The target is a gene transfer agent family protein from Candidatus Colimorpha enterica.

Target sequence: MTAADTKGLEIPDCVIPLCINGKEFRLYATSGLSDTLVALAEEAVRLSVLTKDGNRSSVTVKFLERAIDGILGDGAVDGIFGEREPDICGLCDIVTYIAAEFADYGKMRLDRMARIGGDAE

Starting binder: DEEERRDIKRIIRMIYNIIKRFADFLRRSKNPEVREEAERILEEAEEIFEELEERDDFDEDELIRILFRLLALLVRLMALFRRLQ

Every structure and change in binding described here is a computed prediction, not a measurement.

## D7G+R28I on the first helix

Is the D7G+R28I variant predicted to be a stronger binder than the starting design, or a weaker one? A weaker one. Glycine gives up D7's light touch on target C89, while isoleucine at 28 still rests against target L110 but loses the salt bridge to D111. The two changes arrive together, so neither can take the blame alone. The starting binder remains the working design.

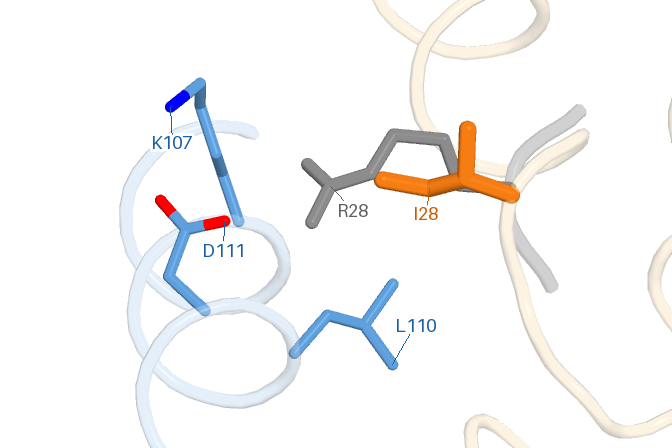
R28I near target K107, L110 and D111, with the old side chain gray, the new one orange and the target's residues blue. Dashes in these pictures mark polar contacts in a single prediction; the discussion ignores those that don't recur across predictions.

## New rings with R28H+F81Y

If the R28H+F81Y variant were built, would we expect it to outbind the working design? Probably not; it is predicted to fall far short. Histidine at 28 has no lasting contact with the target, and the ring at 81 trades target A29 for G106 while keeping F102. Farther away, binder R10 loses its salt bridge to target D93, suggesting a disturbance that spreads along the interface. Both changes are dropped.

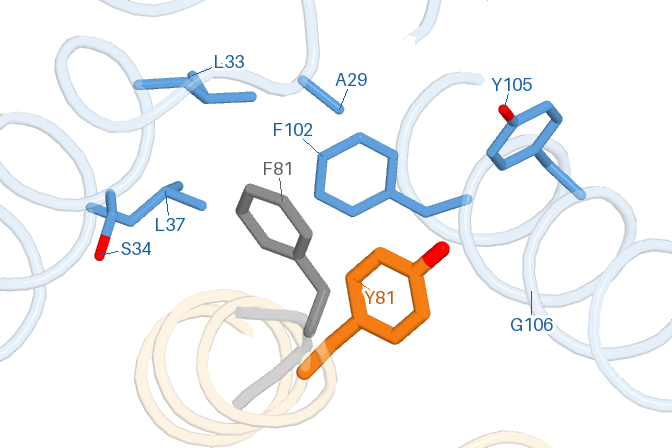
F81Y among target residues including A29, F102 and G106.

## R65N removes a charge

Does R65N strengthen predicted binding? No, it stays about the same. Binder R65 lies against target R56, putting positive charges close together. Asparagine removes that pairing but only grazes target S48 and R56, so the relief may be offset by lost packing. R65 stays.

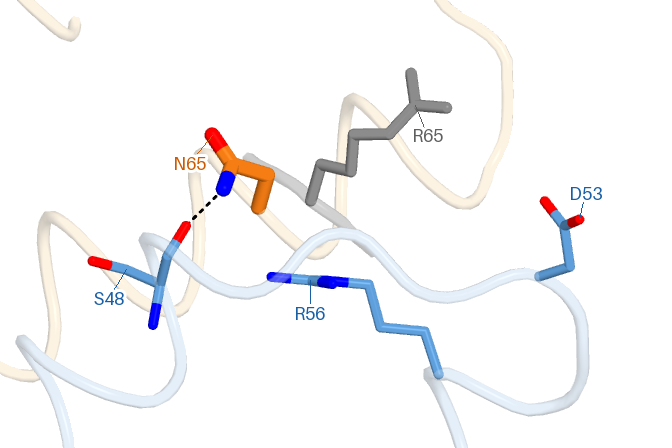
R65N beside target S48, D53 and R56.

## M14Q, from sulfur to amide

Which better describes the M14Q variant, a stronger predicted binder or a weaker one? A stronger one. Methionine and glutamine both merely brush target D93 and T96, so the local contacts don't explain the gain. An amide may suit those polar neighbors better, and elsewhere binder D61 now meets target D53. M14Q joins the working design.

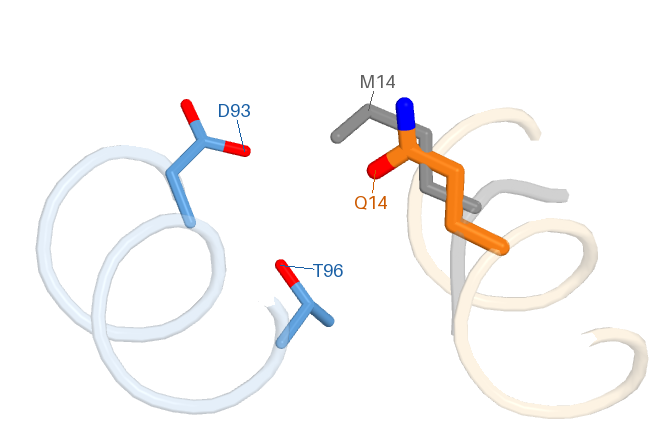
M14Q next to target D93 and T96.

## F25Y adds a hydroxyl

Would the F25Y variant, once built, beat the working design at binding? Probably not; they are predicted to be even. Tyrosine keeps target K107 and L110 but lets go of A103 and G106, and binder R21 loses its salt bridge to target D104. These losses carry no evident cost, but the change is not kept.

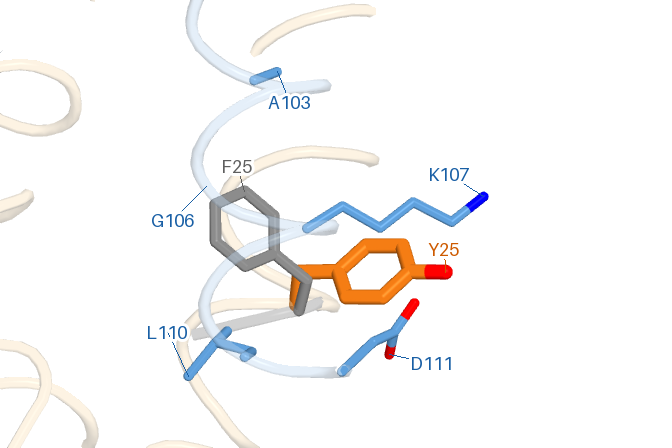
F25Y with target A103, G106, K107 and L110.

## F81Y by itself

Does F81Y alone tighten binding in the model? No, binding is much the same. Tyrosine leaves target A29, stays on F102, and both contacts G106 and hydrogen bonds to its backbone. The large drop with R28H+F81Y therefore seems to come from the histidine or the combination, although that variant also lacked M14Q. The working design keeps F81.

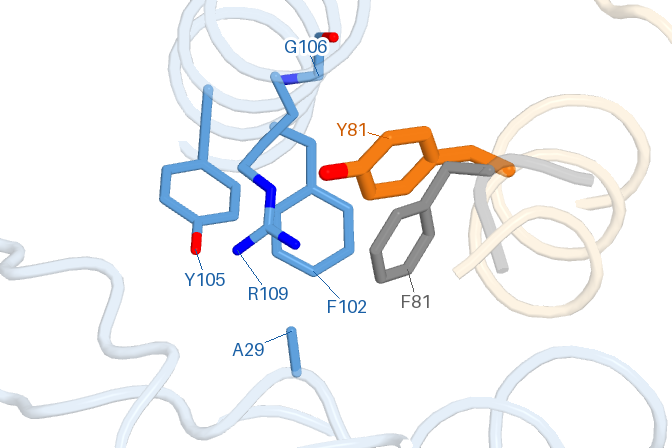
F81Y near target A29, F102, Y105 and G106.

## F68I, from ring to branch

Is the F68I variant expected to bind more strongly or more weakly than the working design? More strongly. Isoleucine holds on to target A44, L47, S48 and T60, giving up only F63. A compact, branched side chain may fit this largely nonpolar helical surface more comfortably than a ring. Binder R21 also gains packing and a hydrogen bond to the backbone at target A100. F68I is carried forward with M14Q.

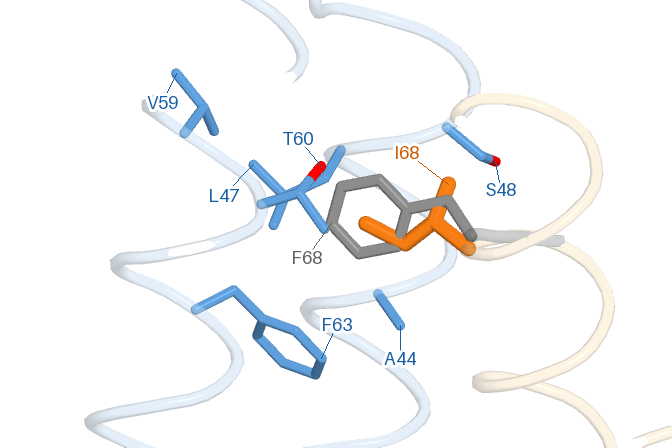
F68I against target A44, L47, S48, T60 and F63.

## A79Y+Q85L near the C-terminus

Assuming the A79Y+Q85L variant were made, would it bind better? Probably not; the prediction is a tie. Tyrosine at 79 replaces a backbone hydrogen bond to target S34 with packing against S34, L37 and V38. Where Q85 only skimmed target M113, leucine nestles among F102, Y105, G106, R109 and L110. Binder I18 and R21 meanwhile lose their hold on target A99 and A100, which may cancel the gains. The pair is set aside.

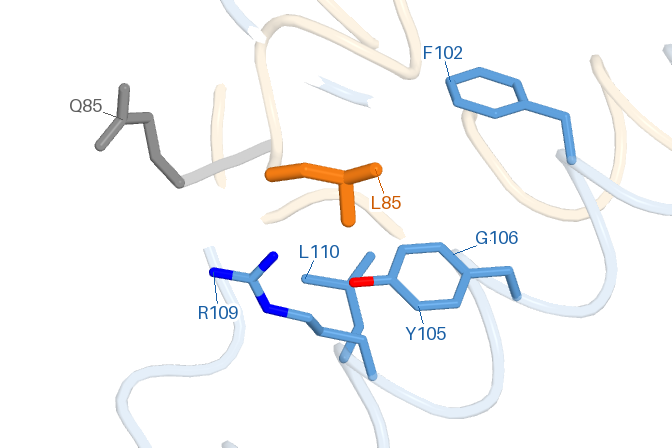
Q85L among target F102, Y105, G106, R109 and L110, with the old binder laid onto the new pose.

## E60I on the third helix

Does E60I improve computed binding? No, it hardly moves. Glutamate makes only glancing contact with target S57, and isoleucine finds no steady partner. The position appears too peripheral for a hydrophobic side chain to help, and E60 stays.

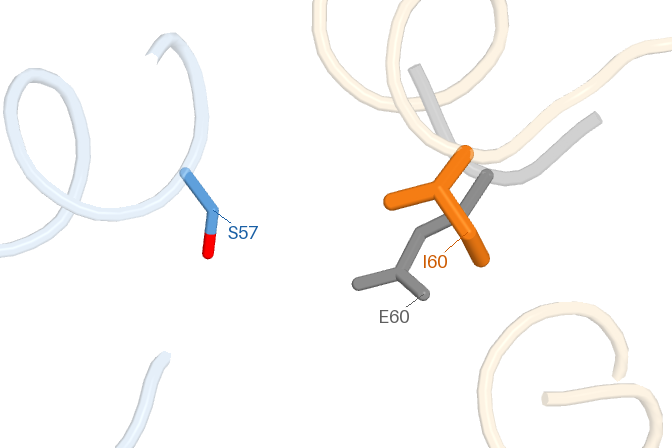
E60I near target S57.

## Swapping isomers with L71I+L74I

Is the L71I+L74I variant a stronger or a weaker binder in the prediction? Neither; it is equivalent. Position 71 shifts its faint contacts from target L64 and V95 to F63, L64 and C92, while 74 remains against target A99. Moving the branch points preserves size and hydrophobicity, which may be why so little happens. Both leucines stay.

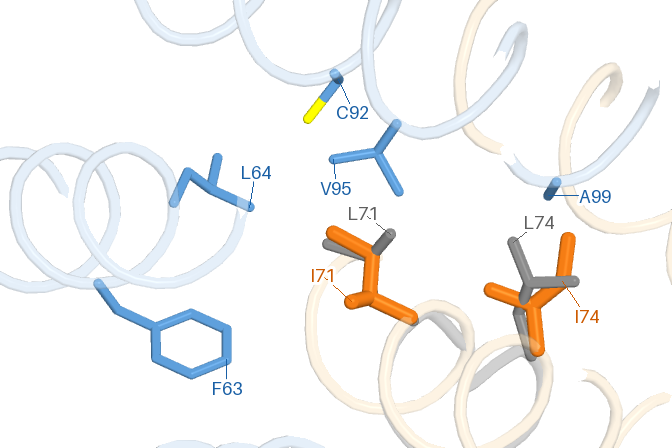
L71I+L74I with target F63, L64, C92, V95 and A99.

## Tryptophans with F25W+R65W

If built, would the F25W+R65W variant grip the target better than the working design? Probably not; it is predicted to bind more weakly. Tryptophan at 25 keeps target K107 and L110 but loses A103 and G106, just as tyrosine did without harm. At 65, it removes the like-charge pairing with target R56 and adds packing and a backbone hydrogen bond at S48. The contacts don't clearly explain the loss, though either ring may be awkwardly bulky. Neither is kept.

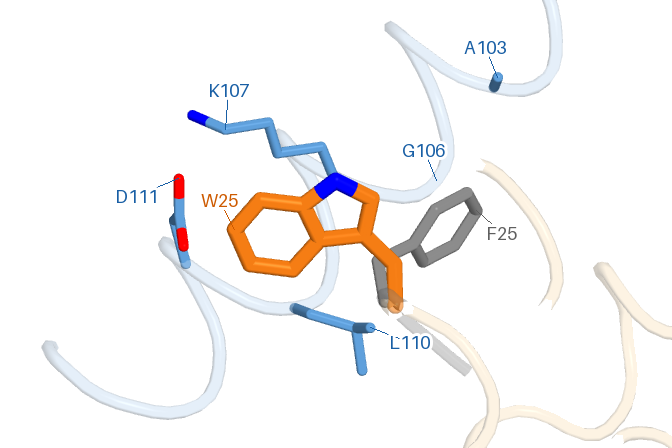
F25W beside target A103, G106, K107 and L110.

## R28M, long and uncharged

Does R28M strengthen modelled binding? No, it stays level. Methionine loses the salt bridge to target D111 and makes no lasting contact in its place. That bridge thus looks dispensable, and its loss alone is unlikely to explain the weaker variants containing R28I or R28H. The working design retains R28.

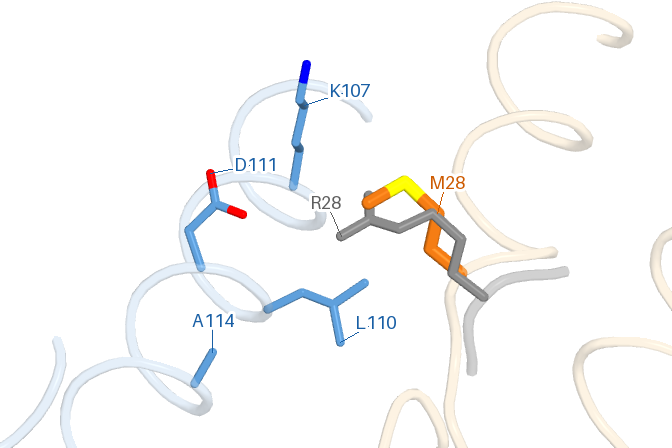
R28M near target K107, L110, D111 and A114.

## Neighboring changes in F81D+R82L

Which fits the F81D+R82L variant, stronger predicted binding or weaker? Neither; it matches the working design. F81 lay against target A29, L33, S34 and F102, whereas aspartate scarcely reaches F102 and G106. Leucine at 82 leaves arginine's contacts with target T30 and S31 and covers the very patch that F81 vacates. One hydrophobic residue seems to stand in for its neighbor. The pair is not adopted.

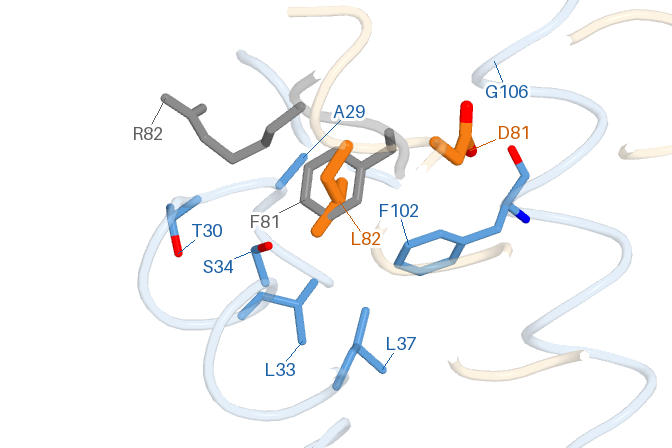
F81D+R82L with target residues including A29, L33, S34 and F102.

## F22Y, a more polar ring

Would the F22Y variant outdo the working design if it were made? Probably not; their computed binding is even. Tyrosine preserves the packing against target A99, F102 and A103 and adds hydrogen bonds to the backbones of A99 and A103. However, binder R21 loses target A100, and binder R28 loses its salt bridge. A buried hydroxyl also gives up bonds to water, so the exchange may simply break even. F22 stays.

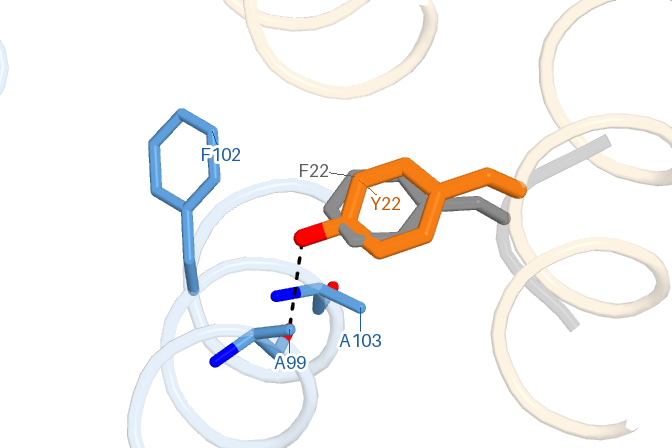
F22Y against target A99, F102 and A103.

## R65G removes a side chain

Is R65G predicted to strengthen binding? No, it makes little difference. Like asparagine, glycine removes both the charge conflict with target R56 and the packing against it, leaving faint contact with S48 and R56. The arginine appears to contribute little on balance, but it remains in the working design.

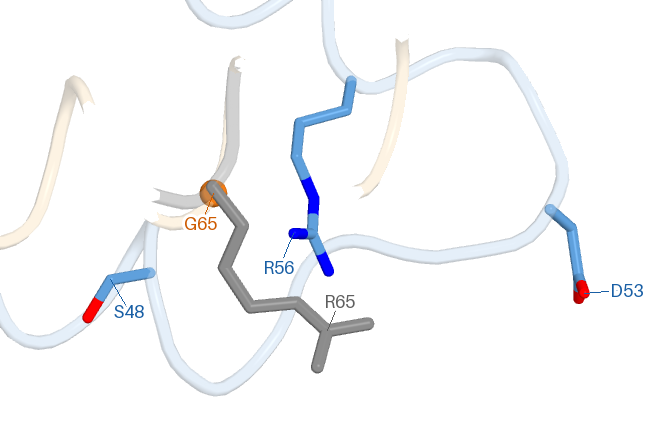
R65G near target S48, D53 and R56.

## V75Y+Q85L, a ring and a leucine

Does the V75Y+Q85L variant come out as a stronger or a weaker predicted binder? A stronger one. Valine touched target L37 and A41, and tyrosine extends that reach to L40 and F63. Leucine at 85 again settles among target F102, Y105, G106, R109 and L110, with its backbone hydrogen bonded to R109.

Both changes plausibly bury more nonpolar surface. The tie for A79Y+Q85L hints that V75Y matters, but A79Y could have masked a benefit from the leucine, and neither V75Y nor Q85L is tested alone. Both enter the working design.

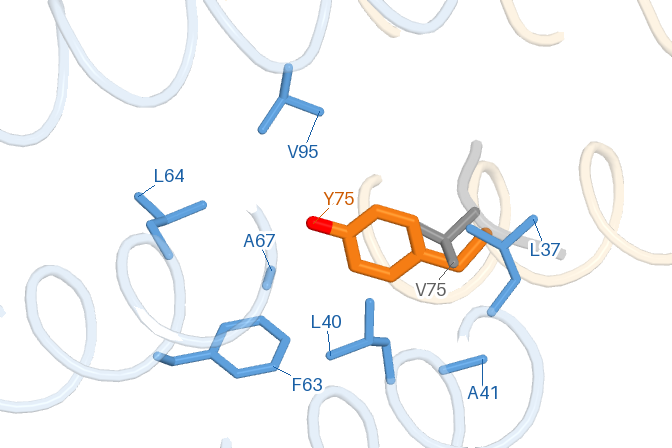
V75Y among target residues including L37, L40, A41 and F63.

## Y75F removes a hydroxyl

Supposing the Y75F variant were built, would it beat the working design? Probably not; they are expected to bind equally well. Phenylalanine keeps target L37, L40, A41 and F63 and adds V95. This suggests that whatever position 75 contributes comes from the ring, with the hydroxyl optional. Y75 stays.

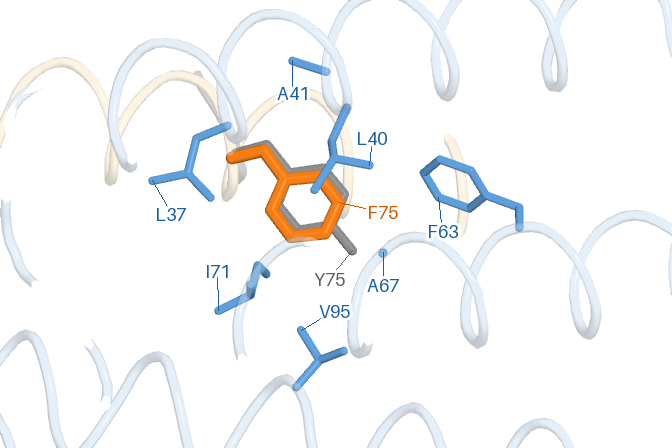
Y75F with target L37, L40, A41, F63 and V95.

## Smaller side chains with F81L+R82Q

Does F81L+R82Q increase predicted binding strength? No, it is about unchanged. Leucine at 81 meets target F102, G106 and L110, as phenylalanine did. Glutamine at 82 reproduces arginine's hydrogen bonds to the backbones of target A29 and T30 and adds contact with S34, though binder A79 loses its hydrogen bond there. Neither the ring nor the charge seems essential, and the working design is left as it is.

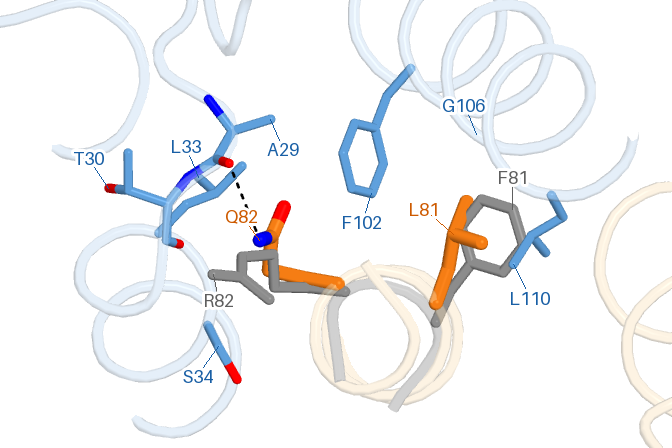
F81L+R82Q near target A29, T30, S34, F102, G106 and L110.

## What the target wants

The best design overall carries M14Q+F68I+V75Y+Q85L. It is predicted to bind far better than the starting binder, and its interface is modelled with confidence.

Final binder: DEEERRDIKRIIRQIYNIIKRFADFLRRSKNPEVREEAERILEEAEEIFEELEERDDFDEDELIRILIRLLALLYRLMALFRRLL

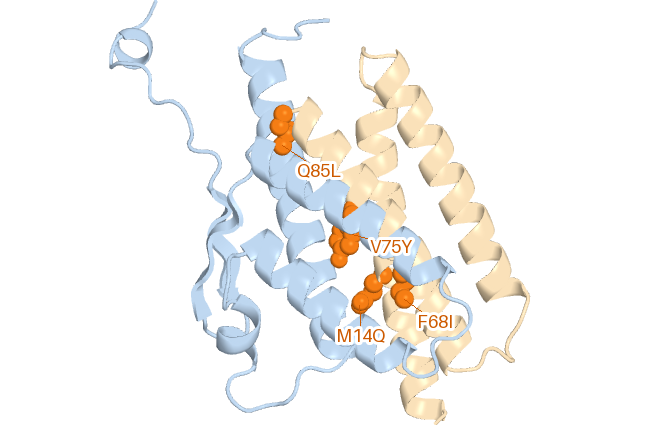
The final complex, with the target pale blue, the binder pale orange and the side chains that differ from the start shown as orange spheres.

The predictions favor a hydrophobic face shared between the binder's first and third helices. On the first, I11, I18 and F22 follow the target helix from C89 to A103. On the third, I64, L67, L74 and M78 supply further packing, and isoleucine is preferred to phenylalanine at 68. An aromatic ring at 75, reaching target L40 and F63, is favored in combination with leucine at 85, beside target Y105 and L110. The area around target F102 accepts a hydrophobic side chain from either binder position 81 or 82.

Around that face, the predictions prefer glutamine to methionine at binder position 14. Binder R10, R21 and D61 form salt bridges with target D93, D104 and R56, respectively, although no variant changes them directly. Little is predicted to come from adding hydroxyls at binder positions 22, 25 or 81, or from simply removing the charge at 28, 60 or 65. The combinations to avoid are D7G+R28I, F25W+R65W and especially R28H+F81Y, all of which weaken predicted binding.